# Recognizing an Hpt domain with a helical minibinder

A phenylalanine sits at the end of a helix, just before a pair of glycines, in an Hpt domain-containing protein from Aminicella lysinilytica. It marks one side of the site addressed here by an 88-residue minibinder.

Target sequence: MKDDLMKTLKDAGFDTEGTLERFGGSEEMYEEFLGTFLKDKTFETIKPAFDKNDKEEALNTTHTLKGVSGNLGMTRLYKACCNTVELIRANEFEKARDSYGELEAAYEETCNLIK

Starting binder: SEERREKREEIQELFDYMKELLERIIKRAEKDGNEESRIKVKEARFWFRMAEAIAKFAREKRLSLDEYDKIIKVLKYLIDELEDLLED

Predicted starting complex, target first:
């Protein structure tokens, strides 16, 4: 276990308290889920969907990542996903495409904090 | 203890049921062939990987009865998520 991973995540803005409550207060279980997240490939499918102008795929892949990040307390990534999903649903697909940069930055930060 | 063994058995039963639910979601998506069904499979696979992590955790660690009960509650929550995906 990293030195005080929960403190690192909390300082970075993760909702560690709500997420731990969801998982019965078990930091070890939360850490296992974070490891599972690092192996998940949903994020890798988002940019190809935007590159292909596939609005439905972009919406659904981003919505999946939104659900995952919300359950794991990944606040920045969750907010980025919410913004992108809202833009796609509002038929503002070019703005949604432009929002990918923040989505990627949030994802990379999230992964680096967990590693 | 016998109580701990019973809870491990319940965890395995819940996990086996989740595997069945995942297989049913996959088979429905193959039958339906539409984009929404494929997206449901992606979400179901993620929740199943979470269940795999919990099941591995429960097998490899000596947990208290309270910790096993918390795992059971999480697995039941994940089952509800998978069942919701089947209801469409």
């Amino acid at each position: 276990m990293k030195d005080d991973l929960m403190k690192t995540l909390k300082d970075a803005g993760f909702d560690t308290e709500g997420t731990l409550e969801r998982f019965g207060g078990s930091e070890e279980m939360y850490e296992e889920f974070l490891g599972t997240f690092l192996k998940d490939k949903t994020f890798e499918t988002i940019k190809p969907a935007f590159d292909k102008n596939d609005k439905e795929e972009a919406l659904n892949t981003t919505h999946t990542l939104k659900g995952v990040s919300g359950n794991l307390g990944m606040t920045r990534l969750y907010k980025a996903c919410c913004n992108t999903v809202e833009l796609i649903r509002a038929n503002e697909f070019e703005k949604a495409r432009d929002s990918y940069g923040e989505l990627e930055a949030a994802y990379e930060e999230t992964c680096n904090l967990i590693k | 203890s016998e109580e701990r063994r019973e809870k491990r058995e319940e965890i395995q039963e819940l996990f086996d049921y989740m595997k069945e639910l995942l297989e049913r979601i996959i088979k429905r998506a193959e039958k339906d062939g539409n984009e929404e069904s494929r997206i449901k499979v992606k979400e179901a696979r993620f929740w199943f990987r979470m269940a795999e992590a919990i099941a591995k955790f429960a097998r490899e660690k000596r947990l208290s009865l309270d910790e096993y009960d918390k795992i059971i509650k999480v697995l039941k929550y994940l089952i509800d998520e998978l069942e919701d995906l089947l209801e469409d």

That phenylalanine, target F23, belongs to a nonpolar patch with M29, F33, V68 and L72, bordered by acidic residues such as E28, D40 and E57. The binder presents its second helix (including positions 35 to 57) and its third (including 70 to 81). All structures and effects on binding described here come from computation, not experiment.

Each candidate is built from the current lead, initially the starting binder, and compared with it. Substitutions and positions always refer to the binder.

## E to K at position 35, I to N at 39, R to Q at 49, K to Y at 70

In this variant, the predicted bond with the target is weaker than in the lead. It gives up the R49 salt bridge to target D40 and the side chain that hydrogen-bonds to the backbone of target G24. No reliable pose emerges, so the cause remains open.

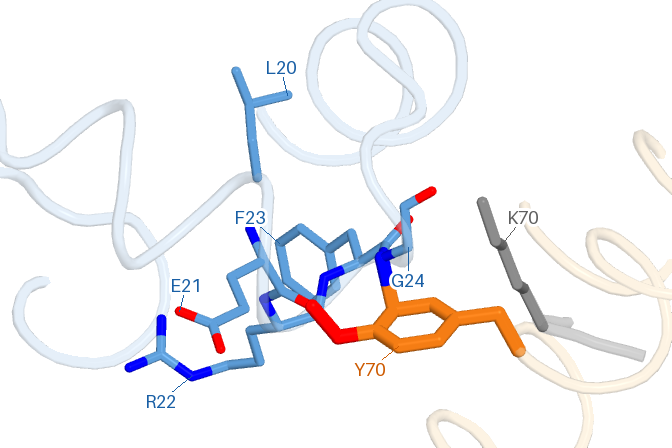
K to Y at position 70 near target R22, F23 and G24, with the old side chain gray, the new one orange and the target blue. Throughout, dashed lines are the polar contacts of just the one model drawn; the text counts only contacts that most of the models share.

## F to W at position 57, Y to K at 77

The model says this pair leaves binding about level. In the lead, F57 rests on target E28 and Y77 only grazes target N71. The candidate's placement is uncertain, and it is set aside.

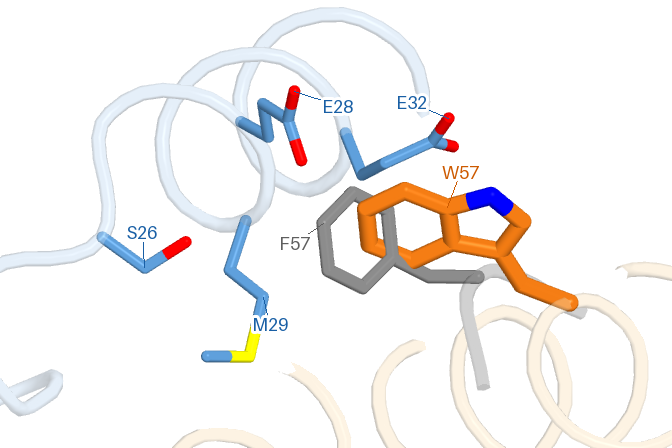
F to W at position 57 near target E28, M29 and E32.

## F to Y at position 57, V to Y at 74

For this variant, we would expect binding on par with the lead's. Y57 hydrogen-bonds to target S26, while Y74 trades target F33 for R22 and N71, keeping F23. The added contacts bring no net gain, and the lead stays.

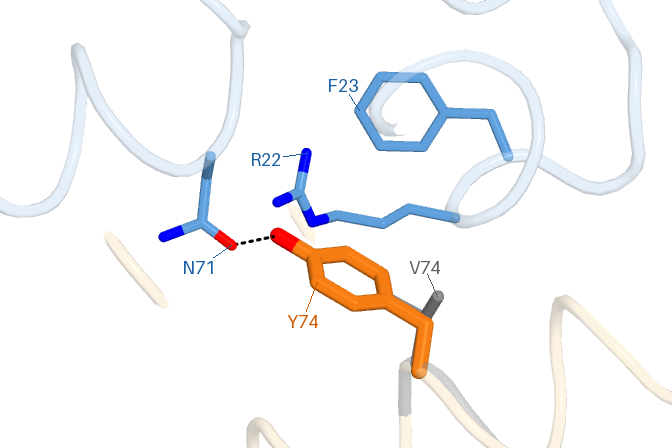
V to Y at position 74 near target R22, F23 and N71, with the old binder laid onto the new pose.

## M to L at position 50, I to A at 54, K to Q at 70, V to A at 74

With these substitutions, the predicted bond is far stronger, and the candidate becomes the current lead. L50 keeps target F33 and T36, A54 keeps F33, A74 meets F23 and M29, and Q70 lies against G24 and S26. Binder F46 additionally reaches target T36 and L72. Smaller side chains plausibly let the helices settle closer, though no single substitution can take the credit.

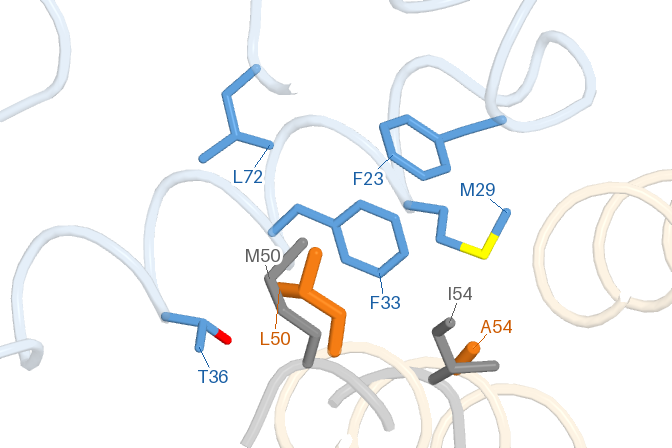
M to L at position 50 and I to A at 54 near target M29, F33 and T36.

## I to V at position 39, Y to W at 77

The model says this pair weakens the interface. The shorter V39 keeps target N60 but loses H63. In the lead, Y77 now lies against target R22, F23 and N71; tryptophan keeps that packing but not the hydrogen bond to N71. Binder L78 also leaves target F23. Either substitution could be responsible.

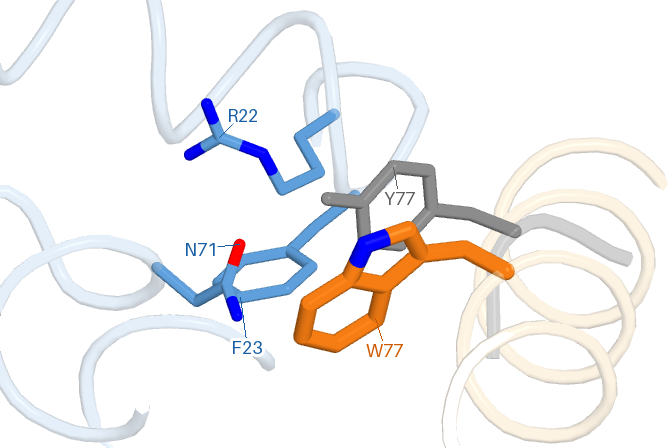
Y to W at position 77 near target R22, F23 and N71.

## A to R at position 54, F to I at 57, K to V at 73, L to Q at 78

Here we would expect much weaker binding. No dependable pose is found, so any explanation is tentative: arginine may crowd target F33 where alanine fits, and glutamine is a polar replacement for the leucine against target F23.

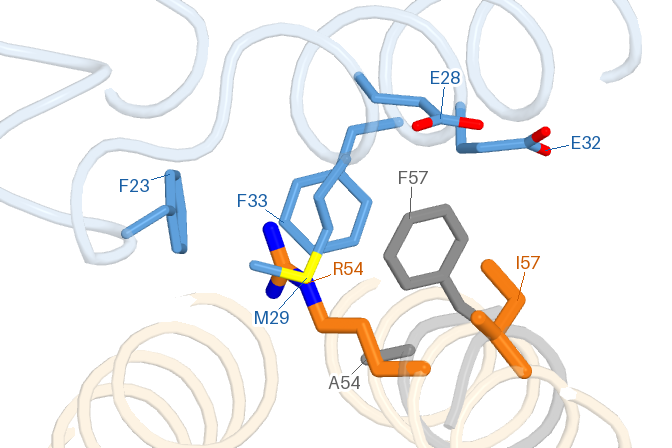
A to R at position 54 and F to I at 57 near target E28, M29 and F33, with the variant laid onto the earlier design's pose.

## Q to K at position 70

With lysine restored, the predicted bond is about as strong as the lead's. Both side chains lie along the target loop at G24 and S26, and lysine also touches G25. Position 70 therefore probably contributed little to the earlier gain. Glutamine stays.

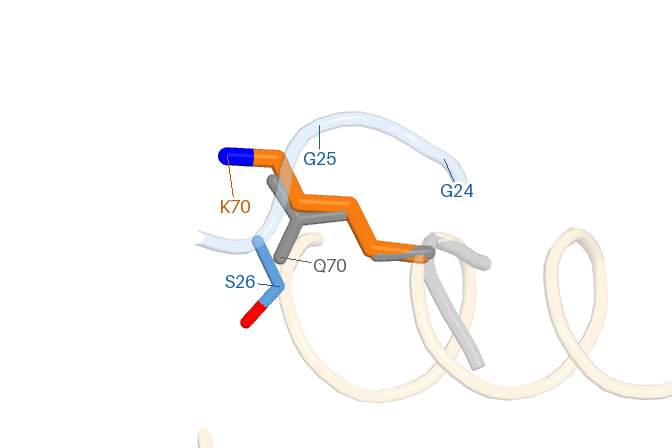
Q to K at position 70 near target G24, G25 and S26.

## L to I at position 50

The model says isoleucine weakens the interface. It still touches target F33 and T36, but elsewhere binder K73 loses target G24 and binder A74 loses target M29. Branching closer to the backbone may shift how the helices sit.

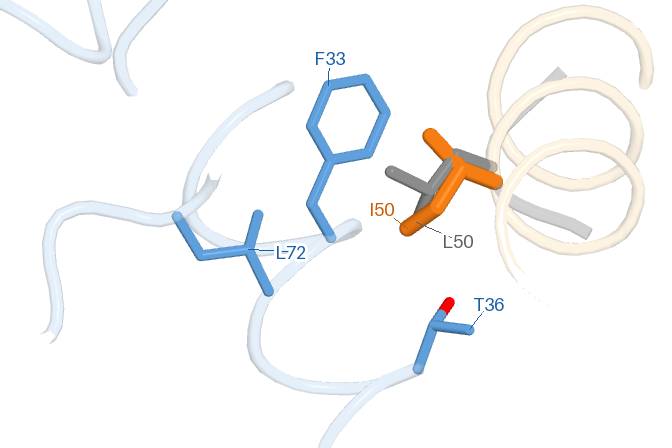
L to I at position 50 near target F33, T36 and L72.

## K to N at position 42

For the asparagine variant, we would expect stronger binding, and it becomes the lead. N42 keeps the contact with target T64 and surrenders the salt bridge to target E57, which binder R38 takes over. The shorter side chain may fit T64 well while making room for the arginine.

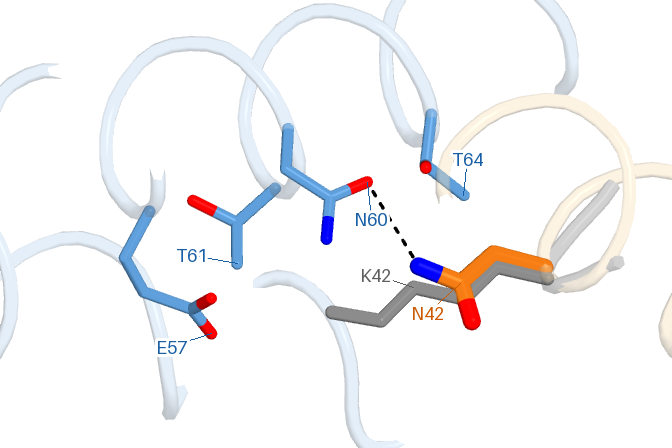
K to N at position 42 near target E57, N60 and T64.

## L to H at position 50, K to V at 73

In this variant, the predicted bond is far weaker, and no pose can be trusted. A polar histidine may suit target F33 poorly, but the lysine resting on target G24 is replaced too. Valine at 73 also appeared in an earlier candidate that fared badly.

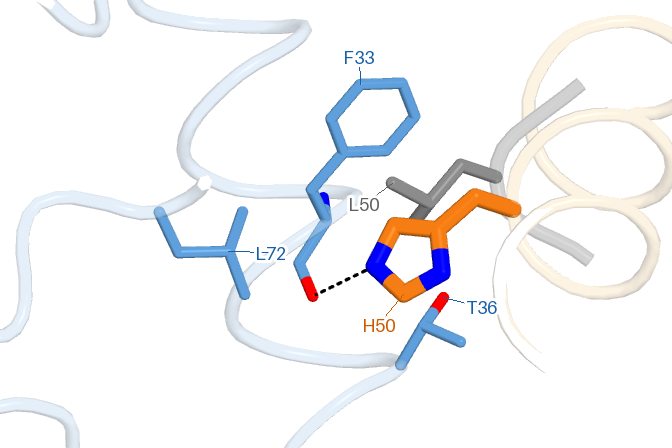
L to H at position 50 near target F33, T36 and L72.

## Y to G at position 77

The model says glycine weakens the interface. The packing against target R22, F23 and N71 disappears, along with the hydrogen bond to N71. Glycine also tends to destabilize helices, which may add to the cost.

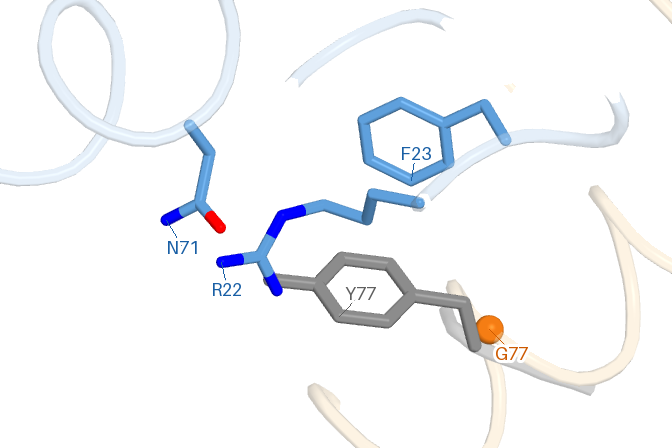
Y to G at position 77 near target R22, F23 and N71.

## R to S at position 38

With serine, we would expect weaker binding. It makes no lasting contact with the target, and the salt bridge to target E57 is gone. This acidic edge appears to reward a long, positive partner.

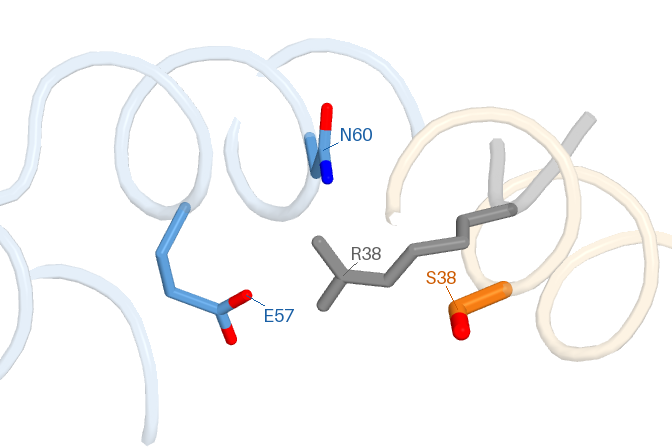
R to S at position 38 near target E57 and N60.

## E to H at position 81

In the histidine variant, the predicted bond is much weaker. H81 hydrogen-bonds to target N71, which glutamate only brushed, but binder Y77 loses its packing on N71 and binder A54 leaves target F33. The new bond may disturb the surrounding fit, though the contacts hardly explain so large a loss.

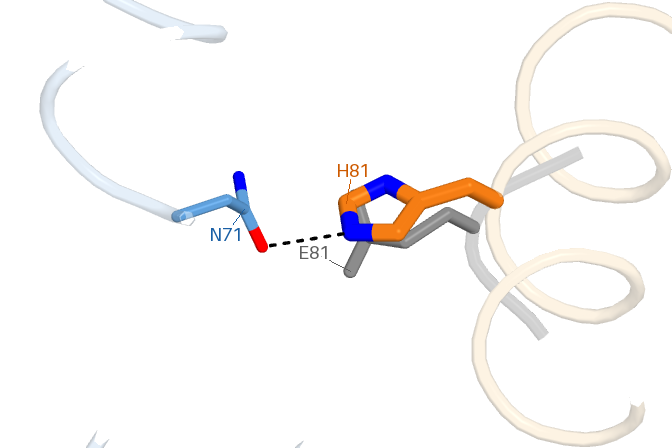
E to H at position 81 near target N71.

## E to V at position 35

The model says valine strengthens the interface, and this candidate becomes the lead. Glutamate sat close to the like charge of target E56; valine lies against E56 and N60, presumably without that repulsion. Binder E36 also gains a salt bridge to target R89.

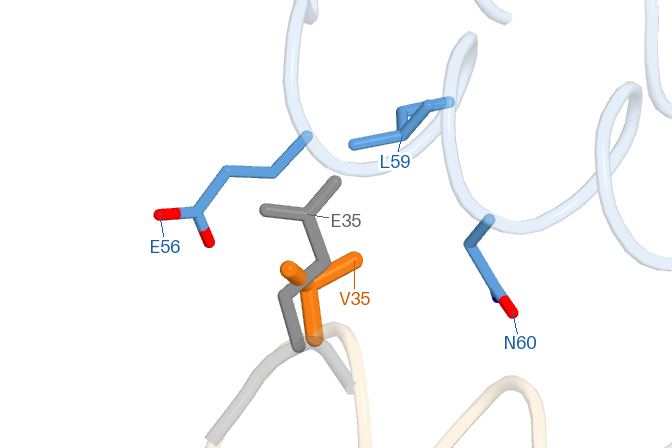
E to V at position 35 near target E56, L59 and N60.

## I to A at position 71

For the alanine variant, we would expect binding similar to the lead's. Contact with target M29 fades, while binder A53 gains target F33, perhaps in compensation. Isoleucine is retained.

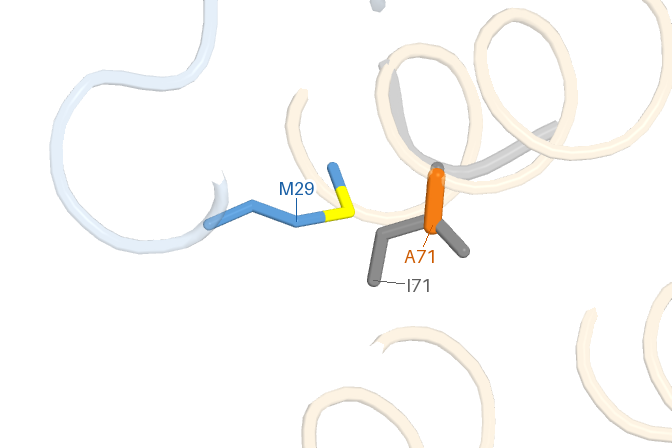
I to A at position 71 near target M29.

## Y to D at position 77

With aspartate, the predicted bond is far weaker. It only skims target R22, forming no salt bridge, and loses F23 and N71. It fares worse than glycine did, suggesting that a negative charge beside target F23 costs more than the missing ring alone.

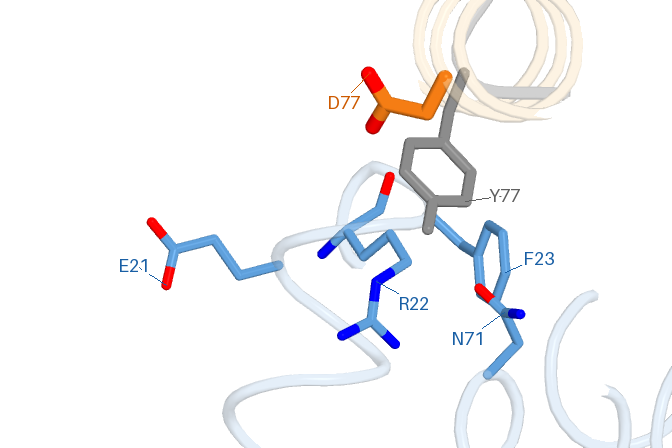
Y to D at position 77 near target R22, F23 and N71.

## E to V at position 43, A to V at 55

The model says this pair strengthens the interface, making it the new lead. V43 settles on target T64, which glutamate scarcely reached, and binder N42 gains a hydrogen bond to T64. V55 makes no persistent target contact. Position 43 is thus the likelier contributor, but the two are not tested separately.

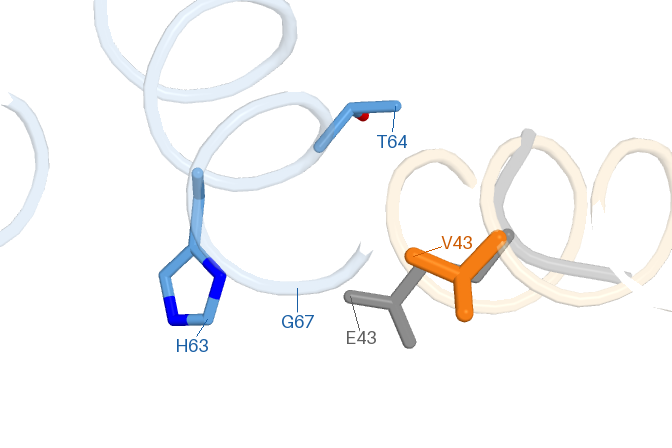
E to V at position 43 near target H63, T64 and G67.

## W to S at position 47, L to W at 50, F to K at 57, I to W at 71

Here we would expect far weaker binding. S47 loses the tryptophan's packing on target V68 and N71, while W50 trades target T36 for F23. Binder V43 and A54 lose their contacts, perhaps because the added bulk props the surfaces apart. New salt bridges from K57 to target E28 and E32 do not make up the difference.

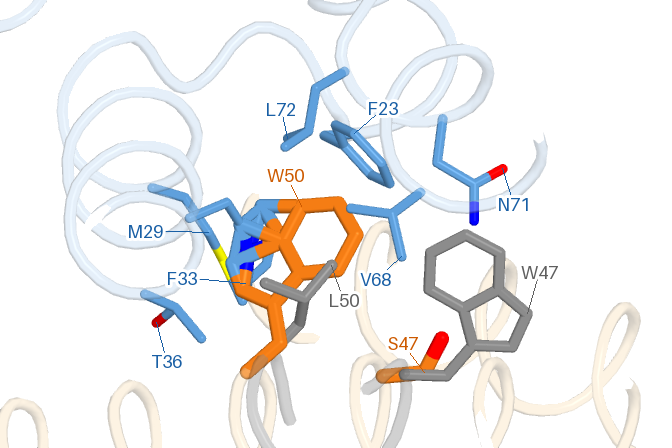
L to W at position 50 and W to S at 47 near target F33, V68 and N71.

## K to R at position 61, L to I at 78

In this variant, the predicted bond is about as strong as the lead's. R61, in a binder loop, gains a salt bridge to target E32, but I78 draws back from target F23 and binder Y77 shifts its hydrogen bond from target N71 to R22. Gains and losses seem to cancel, and the lead stays.

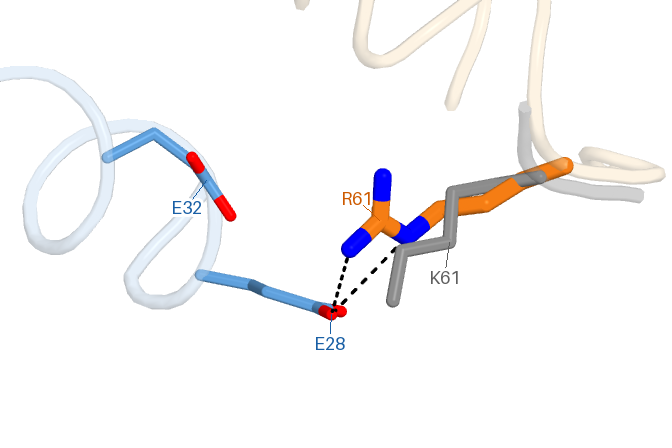
K to R at position 61 near target E28 and E32.

## What this target wants from a binder

The best design carries V35, N42, V43, L50, A54, V55, Q70 and A74. Its interface is modelled with confidence, and it is predicted to bind far better than the start.

Final binder: SEERREKREEIQELFDYMKELLERIIKRAEKDGNVESRIKVNVARFWFRLAEAAVKFAREKRLSLDEYDQIIKALKYLIDELEDLLED

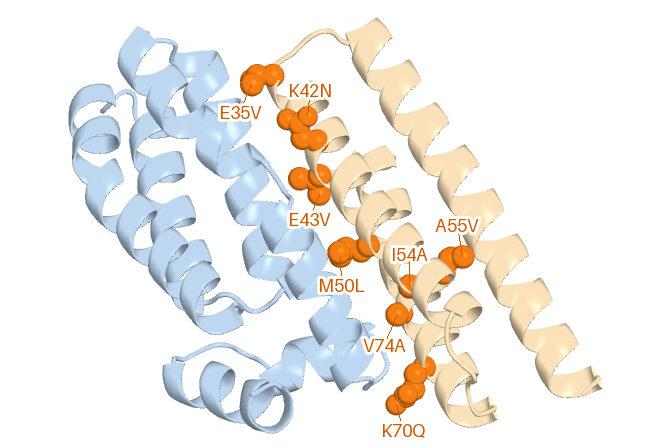
The final complex, with the target pale blue, the binder pale orange and side chains that differ from the start as orange spheres.

The predictions favor a compact nonpolar center: leucine at position 50 against target F33 and T36, with alanines at 54 and 74 facing target F33, F23 and M29. Binder F46 and W47 cover target V68 and its neighbors, although neither is tested alone. Once this center is in place, position 77 favors tyrosine, which both packs on target F23 and hydrogen-bonds to N71.

Toward target E56 and E57, the predictions favor uncharged valine at position 35 and arginine at 38, with asparagine at 42 and probably valine at 43 against target T64. Positions 70 and 71 tolerate the alternatives tried singly.

They disfavor isoleucine at 50, glycine or aspartate at 77, histidine at 81 and, less certainly, bulky or polar additions to the center. An extra hydrogen bond or salt bridge offers no predicted advantage when the surrounding packing loosens.